Reshaping a minibinder for a GGDEF domain-containing protein

The surface covered by this 91-residue minibinder was mostly helical: a leucine-rich stretch beside a cluster of arginines on a GGDEF domain-containing protein from Thermaceae. All structures and outcomes described here were computed predictions, not laboratory measurements.

Target sequence: MVMEALRDEDLKLAELLERMQAELEQPIPRLERLRADLKSARAMLEARNQALLRSRNPELGEEDGLTGLLDRSAFERALQRVYEEGEAFSLVFVEVDGFAQLAGRFGQLADEVLRRVGQLVRRVLRASDVAGRVGEANLALILRGISNDRAFGVCERLRVAVLKYPWPSLHPELRVTLSLGFASRGDDSSAQHVMERAQRFLAEAIEAGRNQTFPGLYY

Starting binder: STEEENQALYMELFERLKEFIKENGIKISEENLEHLREQIGLFPSFSLEAVEDVLEFILDFIDYAGFSEKEKIMVMKETVKVLKEIHKRRQ

This is the structural model for those sequences.
């Protein structure tokens, strides 16, 4: 199963690269065709991953169709399981700053913003970490085995990655930032209490002017 | 280690793109070049999903960096070429 899945992924990767090469070798190559090829490849990969999740374990829930991260219910179940394991972890709550205004002004481009943010989340996280979309403009992360100092570092890597992403390529006036709040597991009596602390820090980051992570490094 | 090998592969992509840009007289700011290096360095693996993400990032980057249409095509050709070479070596 694992070896068969790896060979299948390698074949699909080769096919994608061959399609892109073929387009680039046309007399008049079209970059929008390359974007369309990538969009199609992502949709097929997401559909396969959702089908595998449904067939293997209905309890795990589903991925969010836009970001490819866990949906809210799947994320909450993952958080409860990580909490019950007793391992150290940090919980992060993320808001895409001003998303309602962004969606109102840019329409369908707001969906593309969320897709890019989801990609950046996956790039920053390790395989053992968990991420989900828990609201329209909100993501959440579980960082296993991580202390406050290291959690702040992960949050800042994500924040800077989003801040510096070439958003103007989608629209000249598009700028995107994140606000983040995190809490490491401590003497909490439940996963809910960890969640409430992280959400409170997110609210503080937003009130302090957005585009920042709370608590700060020397907390 | 597999993680160290994956990081080396993406640094190879970056270095080859940097040399390609220089050799072909394509202008790029120091800020944008460092941005390219930083973003490529975030990719944790050489998987279908990660390569799709790298390709999309580079498509966005070449628009942002202010390359001409011809220069964008050149950079994408080199990108795909390097990724194909890396993929072939890993089989």
């Amino acid at each position: 199963m694992v070896m068969e899945a790896l060979r299948d992924e390698d074949l699909k990767l080769a096919e994608l690269l061959e399609r892109m090469q073929a387009e680039l070798e046309q007399p008049i190559p079209r970059l929008e065709r390359l974007r369309a090829d990538l969009k199609s490849a992502r949709a097929m990969l997401e559909a396969r991953n959702q089908a595998l999740l449904r067939s293997r374990n209905p309890e795990l829930g589903e991925e969010d169709g836009l970001t490819g991260l866990l949906d809210r219910s799947a994320f909450e179940r993952a958080l409860q399981r990580v909490y019950e394991e007793g391992e150290a972890f940090s919980l992060v709550f993320v808001e895409v700053d001003g998303f309602a205004q962004l969606a109102g002004r840019f329409g369908q481009l707001a969906d593309e913003v969320l897709r890019r943010v989801g990609q950046l989340v996956r790039r920053v996280l390790r395989a053992s970490d968990v991420a989900g979309r828990v609201g329209e403009a909100n993501l959440a992360l579980i960082l296993r085995g991580i202390s406050n100092d290291r959690a702040f570092g992960v949050c800042e890597r994500l924040r800077v990655a989003v801040l510096k992403y070439p958003w103007p390529s989608l629209h000249p006036e598009l700028r995107v930032t994140l606000s983040l709040g995190f809490a490491s597991r401590g003497d909490d009596s439940s996963a809910q209490h960890v969640m409430e602390r992280a959400q409170r820090f997110l609210a503080e980051a937003i009130e302090a002017g957005r585009n920042q992570t709370f608590p700060g490094l020397y907390y | 280690s597999t993680e160290e090998e994956n990081q080396a592969l993406y640094m190879e992509l970056f270095e080859r793109l940097k040399e390609f840009i220089k050799e072909n007289g394509i202008k790029i700011s120091e800020e944008n070049l460092e941005h390219l290096r930083e973003q490529i360095g975030l990719f944790p693996s050489f998987s279908l999903e990660a390569v799709e993400d790298v390709l999309e990032f580079i498509l966005d980057f070449i628009d942002y960096a202010g390359f001409s249409e011809k220069e964008k095509i050149m950079v994408m050709k080199e990108t795909v070429k390097v990724l194909k070479e890396i993929h072939k070596r890993r089989q």

Each candidate made one replacement in the parent sequence, meaning the best design so far, and was compared with it. Numbered positions always refer to the binder.

The first candidate changed D to E at position 53, in the third helix, where the aspartate formed a salt bridge with target R42 and touched Q119. The predicted effect was neutral, so the parent stayed. The longer glutamate paired with target R122 instead of R42, apparently an even trade.

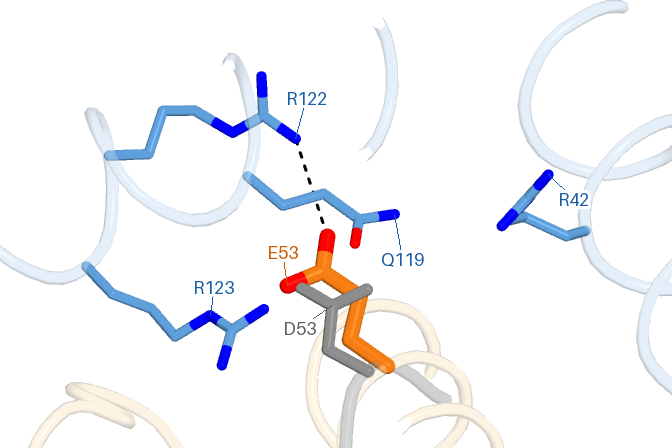
D to E at position 53, with the old side chain gray, the new one orange, and target R42, Q119, R122 and R123 blue. Each close-up shows one of several predicted models, with close polar atoms joined by dashes; the text follows the consensus of the predictions, so the two can differ.

In the fourth helix, V to M at position 80 replaced a valine resting against target L17, Q21 and L24. This too was neutral in the prediction. Methionine kept L17 and reached target M20, but gave up the other two.

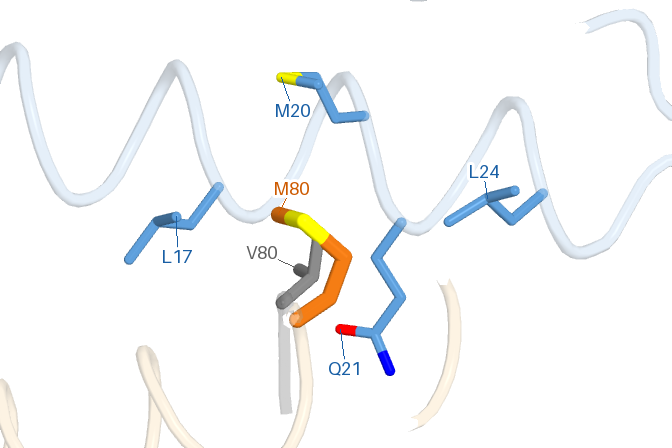
V to M at position 80, with target L17, M20, Q21 and L24.

K to H at position 84 removed a lysine that touched target L17, hydrogen-bonded to Q21 and paired with E18. The predicted effect was negligible. Histidine kept the L17 contact and the hydrogen bond, suggesting that the salt bridge was dispensable.

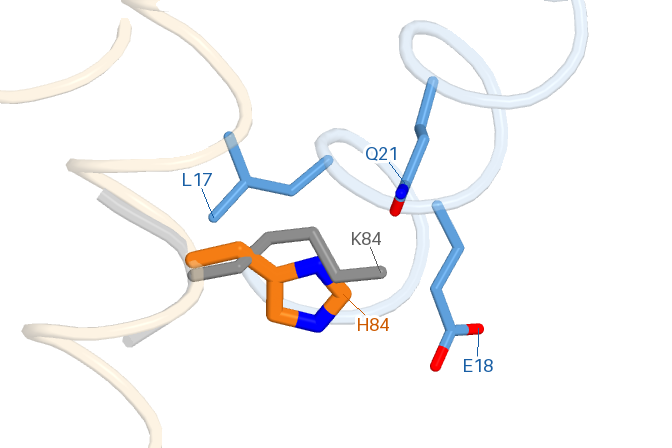
K to H at position 84, with target L17, E18 and Q21.

F to G at position 46 stripped a loop of a ring that only grazed target L13. The outcome was neutral. Glycine made no lasting contact, so the ring had probably contributed little.

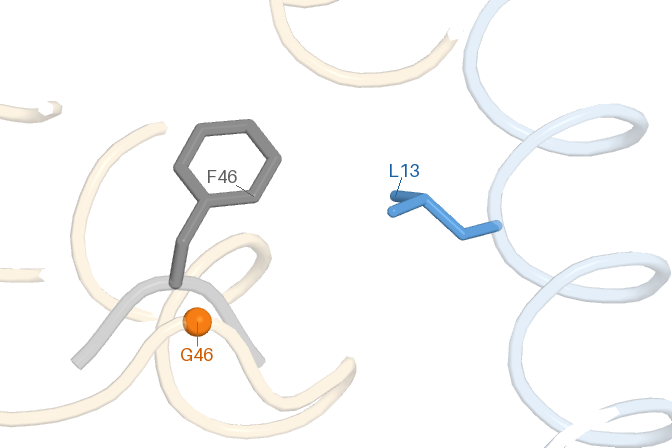
F to G at position 46, beside target L13.

Next came E to Q at position 49, where glutamate lay against target L45 and formed a salt bridge with R122. The predicted effect was again neutral. Glutamine touched both residues and offered R122 a hydrogen bond in place of the charge pair.

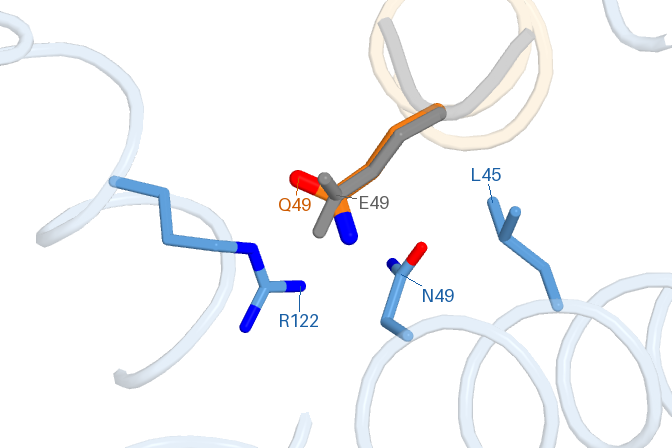
E to Q at position 49, with target L45, N49 and R122.

P to K at position 44 replaced a loop proline that leaned on target R123. The predicted effect was positive, and this candidate became the parent sequence. Lysine hydrogen-bonded to the backbone of target R123 and V124, while binder L42 gained a contact with R123 and binder Q39 lost its hydrogen bond there. A long, flexible donor probably suited backbone oxygens to which proline could offer nothing.

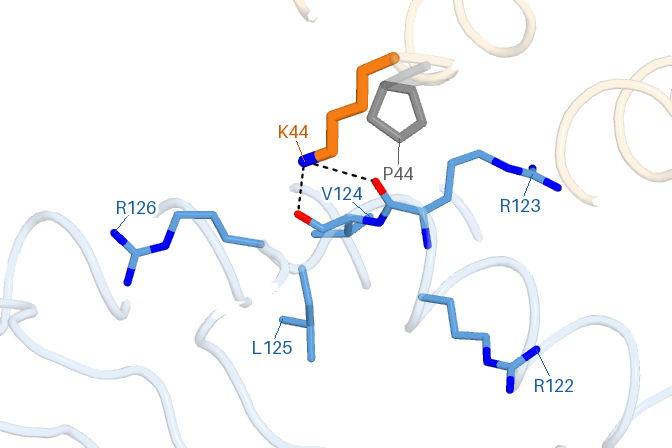
P to K at position 44, with target R122 through R126.

On this parent, D to E at position 53 was tried again. The aspartate now touched and hydrogen-bonded to target Q119, with no salt bridge to R42. This time the predicted effect was positive, and the replacement was carried forward. Glutamate paired with both target R122 and R123. It seems to have added salt bridges where earlier it merely swapped one, a reminder that a replacement's value can depend on the surrounding sequence.

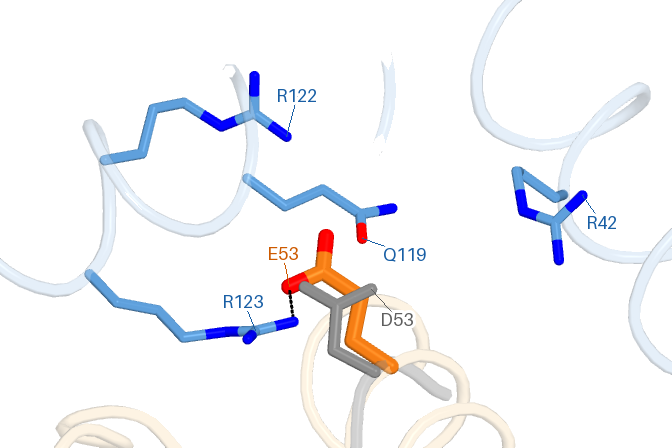
D to E at position 53, with target R42, Q119, R122 and R123.

E to R at position 49 reversed the charge of a residue that by then touched only target L45. The effect came out positive in the prediction, and arginine joined the parent sequence. It sat near target R122, where like charges should repel, while binder M76 gained a contact with target L34. These contacts did not readily explain the improvement.

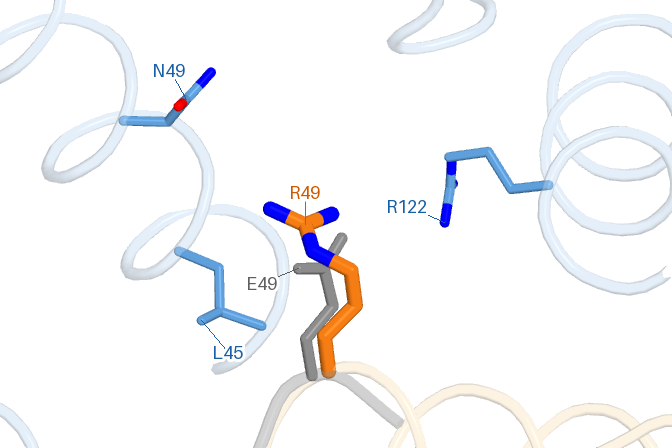
E to R at position 49, with target L45, N49 and R122.

V to L at position 54 enlarged a third-helix residue with no consistent target contact. With a neutral predicted effect, it was not kept. Leucine did not engage the target either.

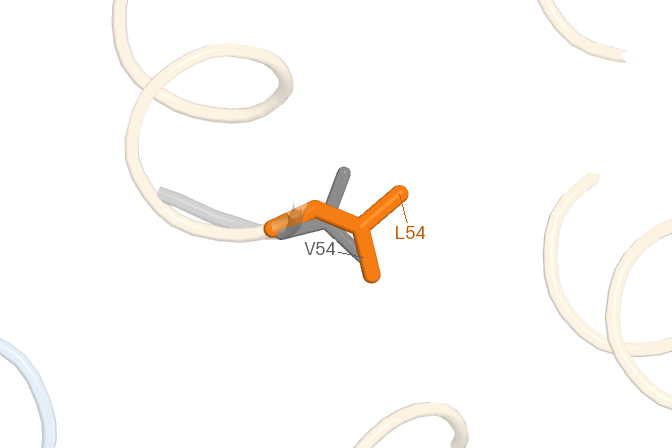
V to L at position 54, with no target residue near enough to draw.

E to V at position 56 replaced a glutamate that lay near target E112 and formed salt bridges with R42, R115 and R116. The predicted effect was strongly negative, and the parent stood. Valine touched only target L38, and binder Q39 lost its hydrogen bond to the backbone of target A161. One hydrophobic contact apparently could not replace three charge pairs.

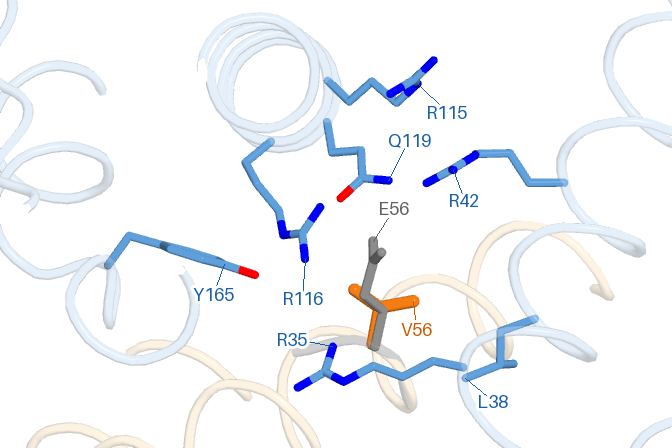
E to V at position 56, with target residues including L38, R42, R115 and R116.

R to K at position 49 exchanged the arginine near target R122 for another basic residue. The predicted effect was neutral, so arginine stayed. Lysine remained close to R122 and also touched target L45. Since glutamine had only matched glutamate on an earlier parent, positive charge may have been the useful feature, though why was unclear.

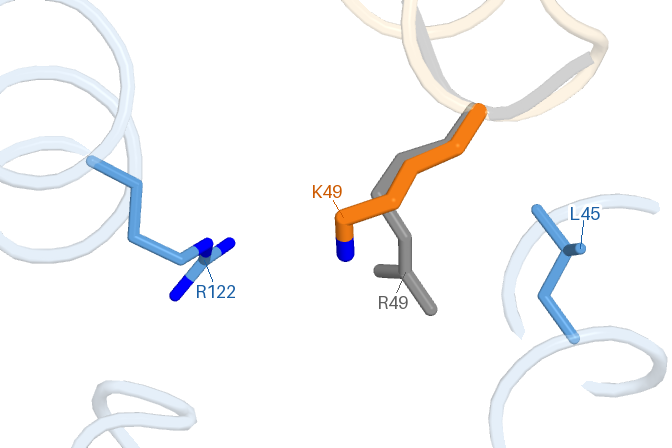
R to K at position 49, with target L45 and R122.

F to Y at position 46 added a hydroxyl to the loop ring, which now rested on target L13. The prediction showed no real effect. Tyrosine held the same contact, consistent with an undemanding position.

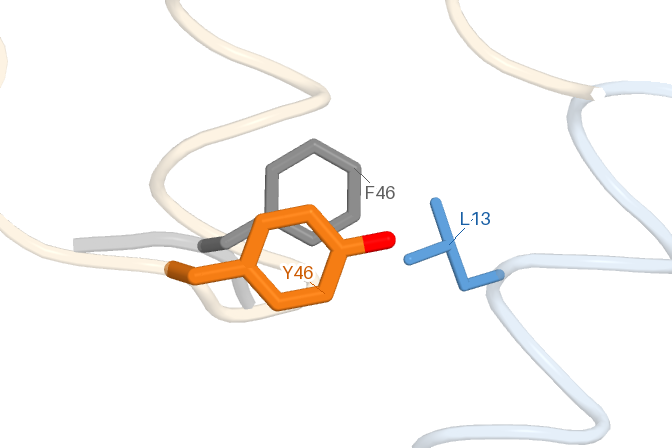
F to Y at position 46, beside target L13.

E to K at position 56 reversed the charge of the glutamate paired with target R42, R115 and R116. A large negative effect was predicted, and glutamate was retained. Lysine touched target L38 and hydrogen-bonded to its backbone. Farther away, binder E38 lost its salt bridge to target K164, and binder K44 lost its bonds to the backbone of target R123 and L125. Repulsion from the arginines probably compounded the loss of the acid and shifted the binder.

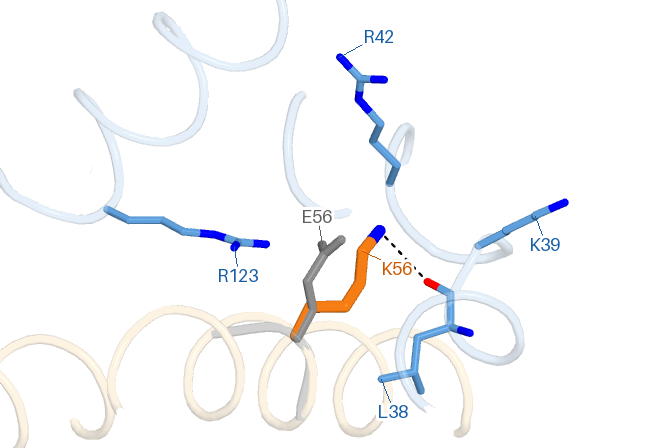
E to K at position 56, with the old binder overlaid on the new pose beside target L38, K39, R42 and R123.

L to F at position 59 replaced a third-helix leucine that nestled against target L34 and R35, with a backbone hydrogen bond to R35. The predicted effect was negative, so leucine stayed. The ring reached target M20, L31 and L38 as well, but the hydrogen bond disappeared and binder M76 lost target L34. Despite touching more residues, it probably crowded the site.

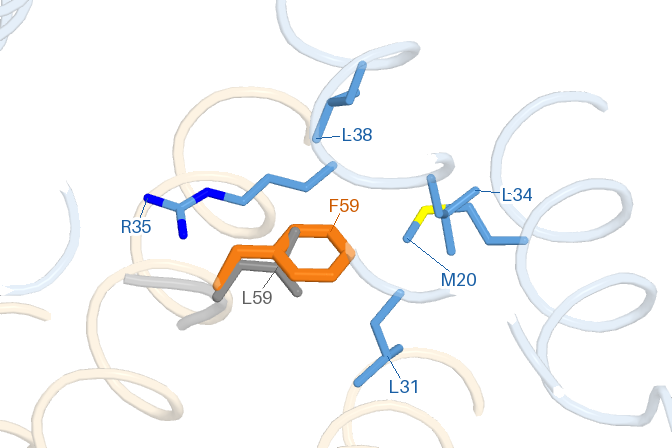
L to F at position 59, with target M20, L31, L34, R35 and L38.

L to I at position 59 altered the same leucine beside target L34 and R35. Here the predicted effect was neutral. Isoleucine touched both, while binder I62 and I73 gained contacts with target L31 and L24, respectively. It also lacked the hydrogen bond, making bulk the likelier problem with phenylalanine.

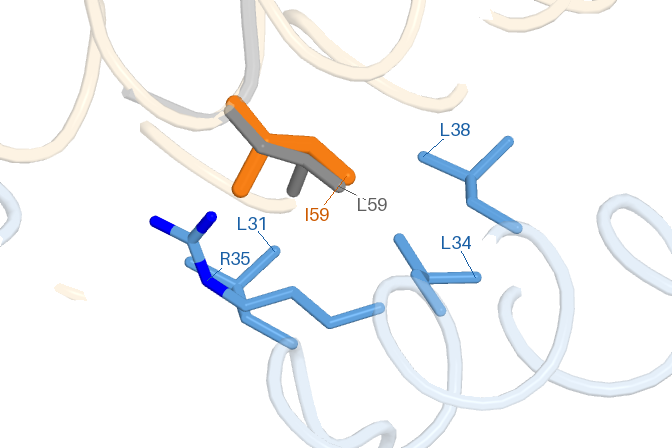
L to I at position 59, with target L31, L34, R35 and L38.

L to V at position 48 shortened a third-helix residue lying against target E9, K12, L13 and L45. Little changed in the prediction. Valine kept all four partners and added a backbone hydrogen bond to E9, so the smaller side chain seemed sufficient.

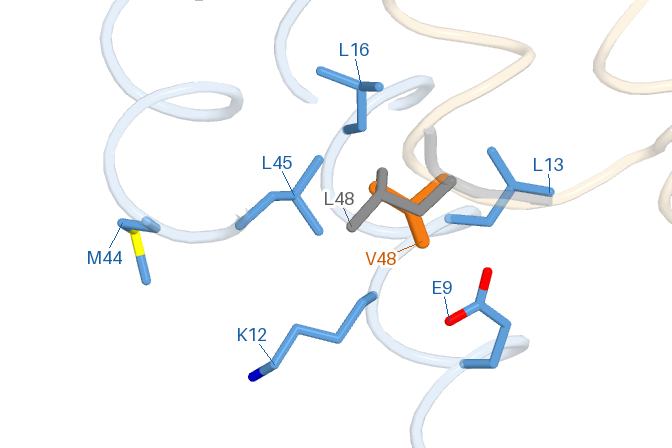
L to V at position 48, with target residues including E9, K12, L13 and L45.

K to V at position 84 removed the lysine contacting target L17, E18 and Q21. The predicted effect was neutral, leaving the parent unchanged. Valine touched only L17, suggesting that neither of the lysine's polar bonds was essential.

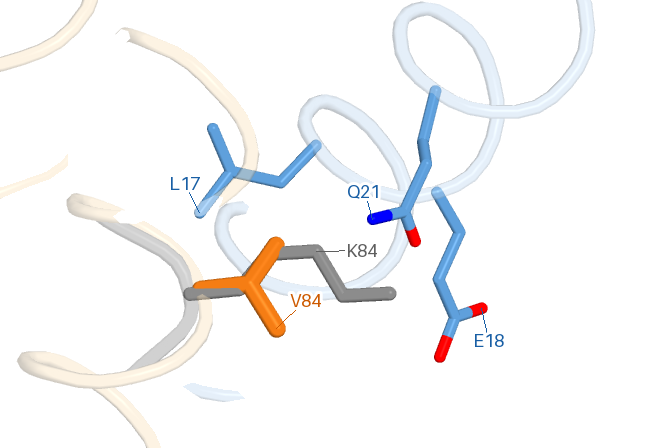
K to V at position 84, with target L17, E18 and Q21.

The best design overall combined P to K at position 44, D to E at position 53 and E to R at position 49. Relative to the start, their joint predicted effect was strongly positive, and the interface was modelled with confidence.

Final binder: STEEENQALYMELFERLKEFIKENGIKISEENLEHLREQIGLFKSFSLRAVEEVLEFILDFIDYAGFSEKEKIMVMKETVKVLKEIHKRRQ

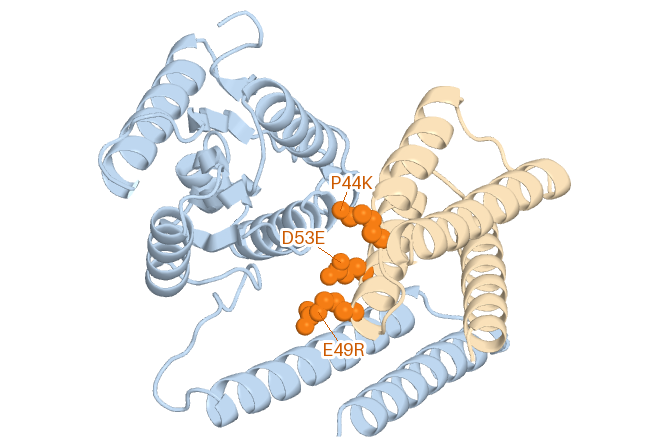
The final complex, with the target pale blue, the binder pale orange, and side chains that differ from the start as orange spheres.

For this target, the predictions favored an acidic third helix facing the arginines. Glutamate at position 56, paired with target R42, R115 and R116, had the strongest support. Lysine at position 44 supplied hydrogen bonds to the target backbone, and with it present, position 53 did better with glutamate than aspartate. Position 49 was the exception to the acidic theme, favoring arginine or lysine. Binder E52, D60 and D63 also paired with target arginines, but were never varied.

Along the leucine-rich stretch, the predictions favored a medium-sized aliphatic residue, leucine or isoleucine, at position 59. Positions 48 and 80 accepted the other hydrophobic residues tried, and positions 46 and 84 tolerated quite different side chains. The choices they disfavored were a bulky ring at position 59 and, above all, removing or reversing the negative charge at position 56.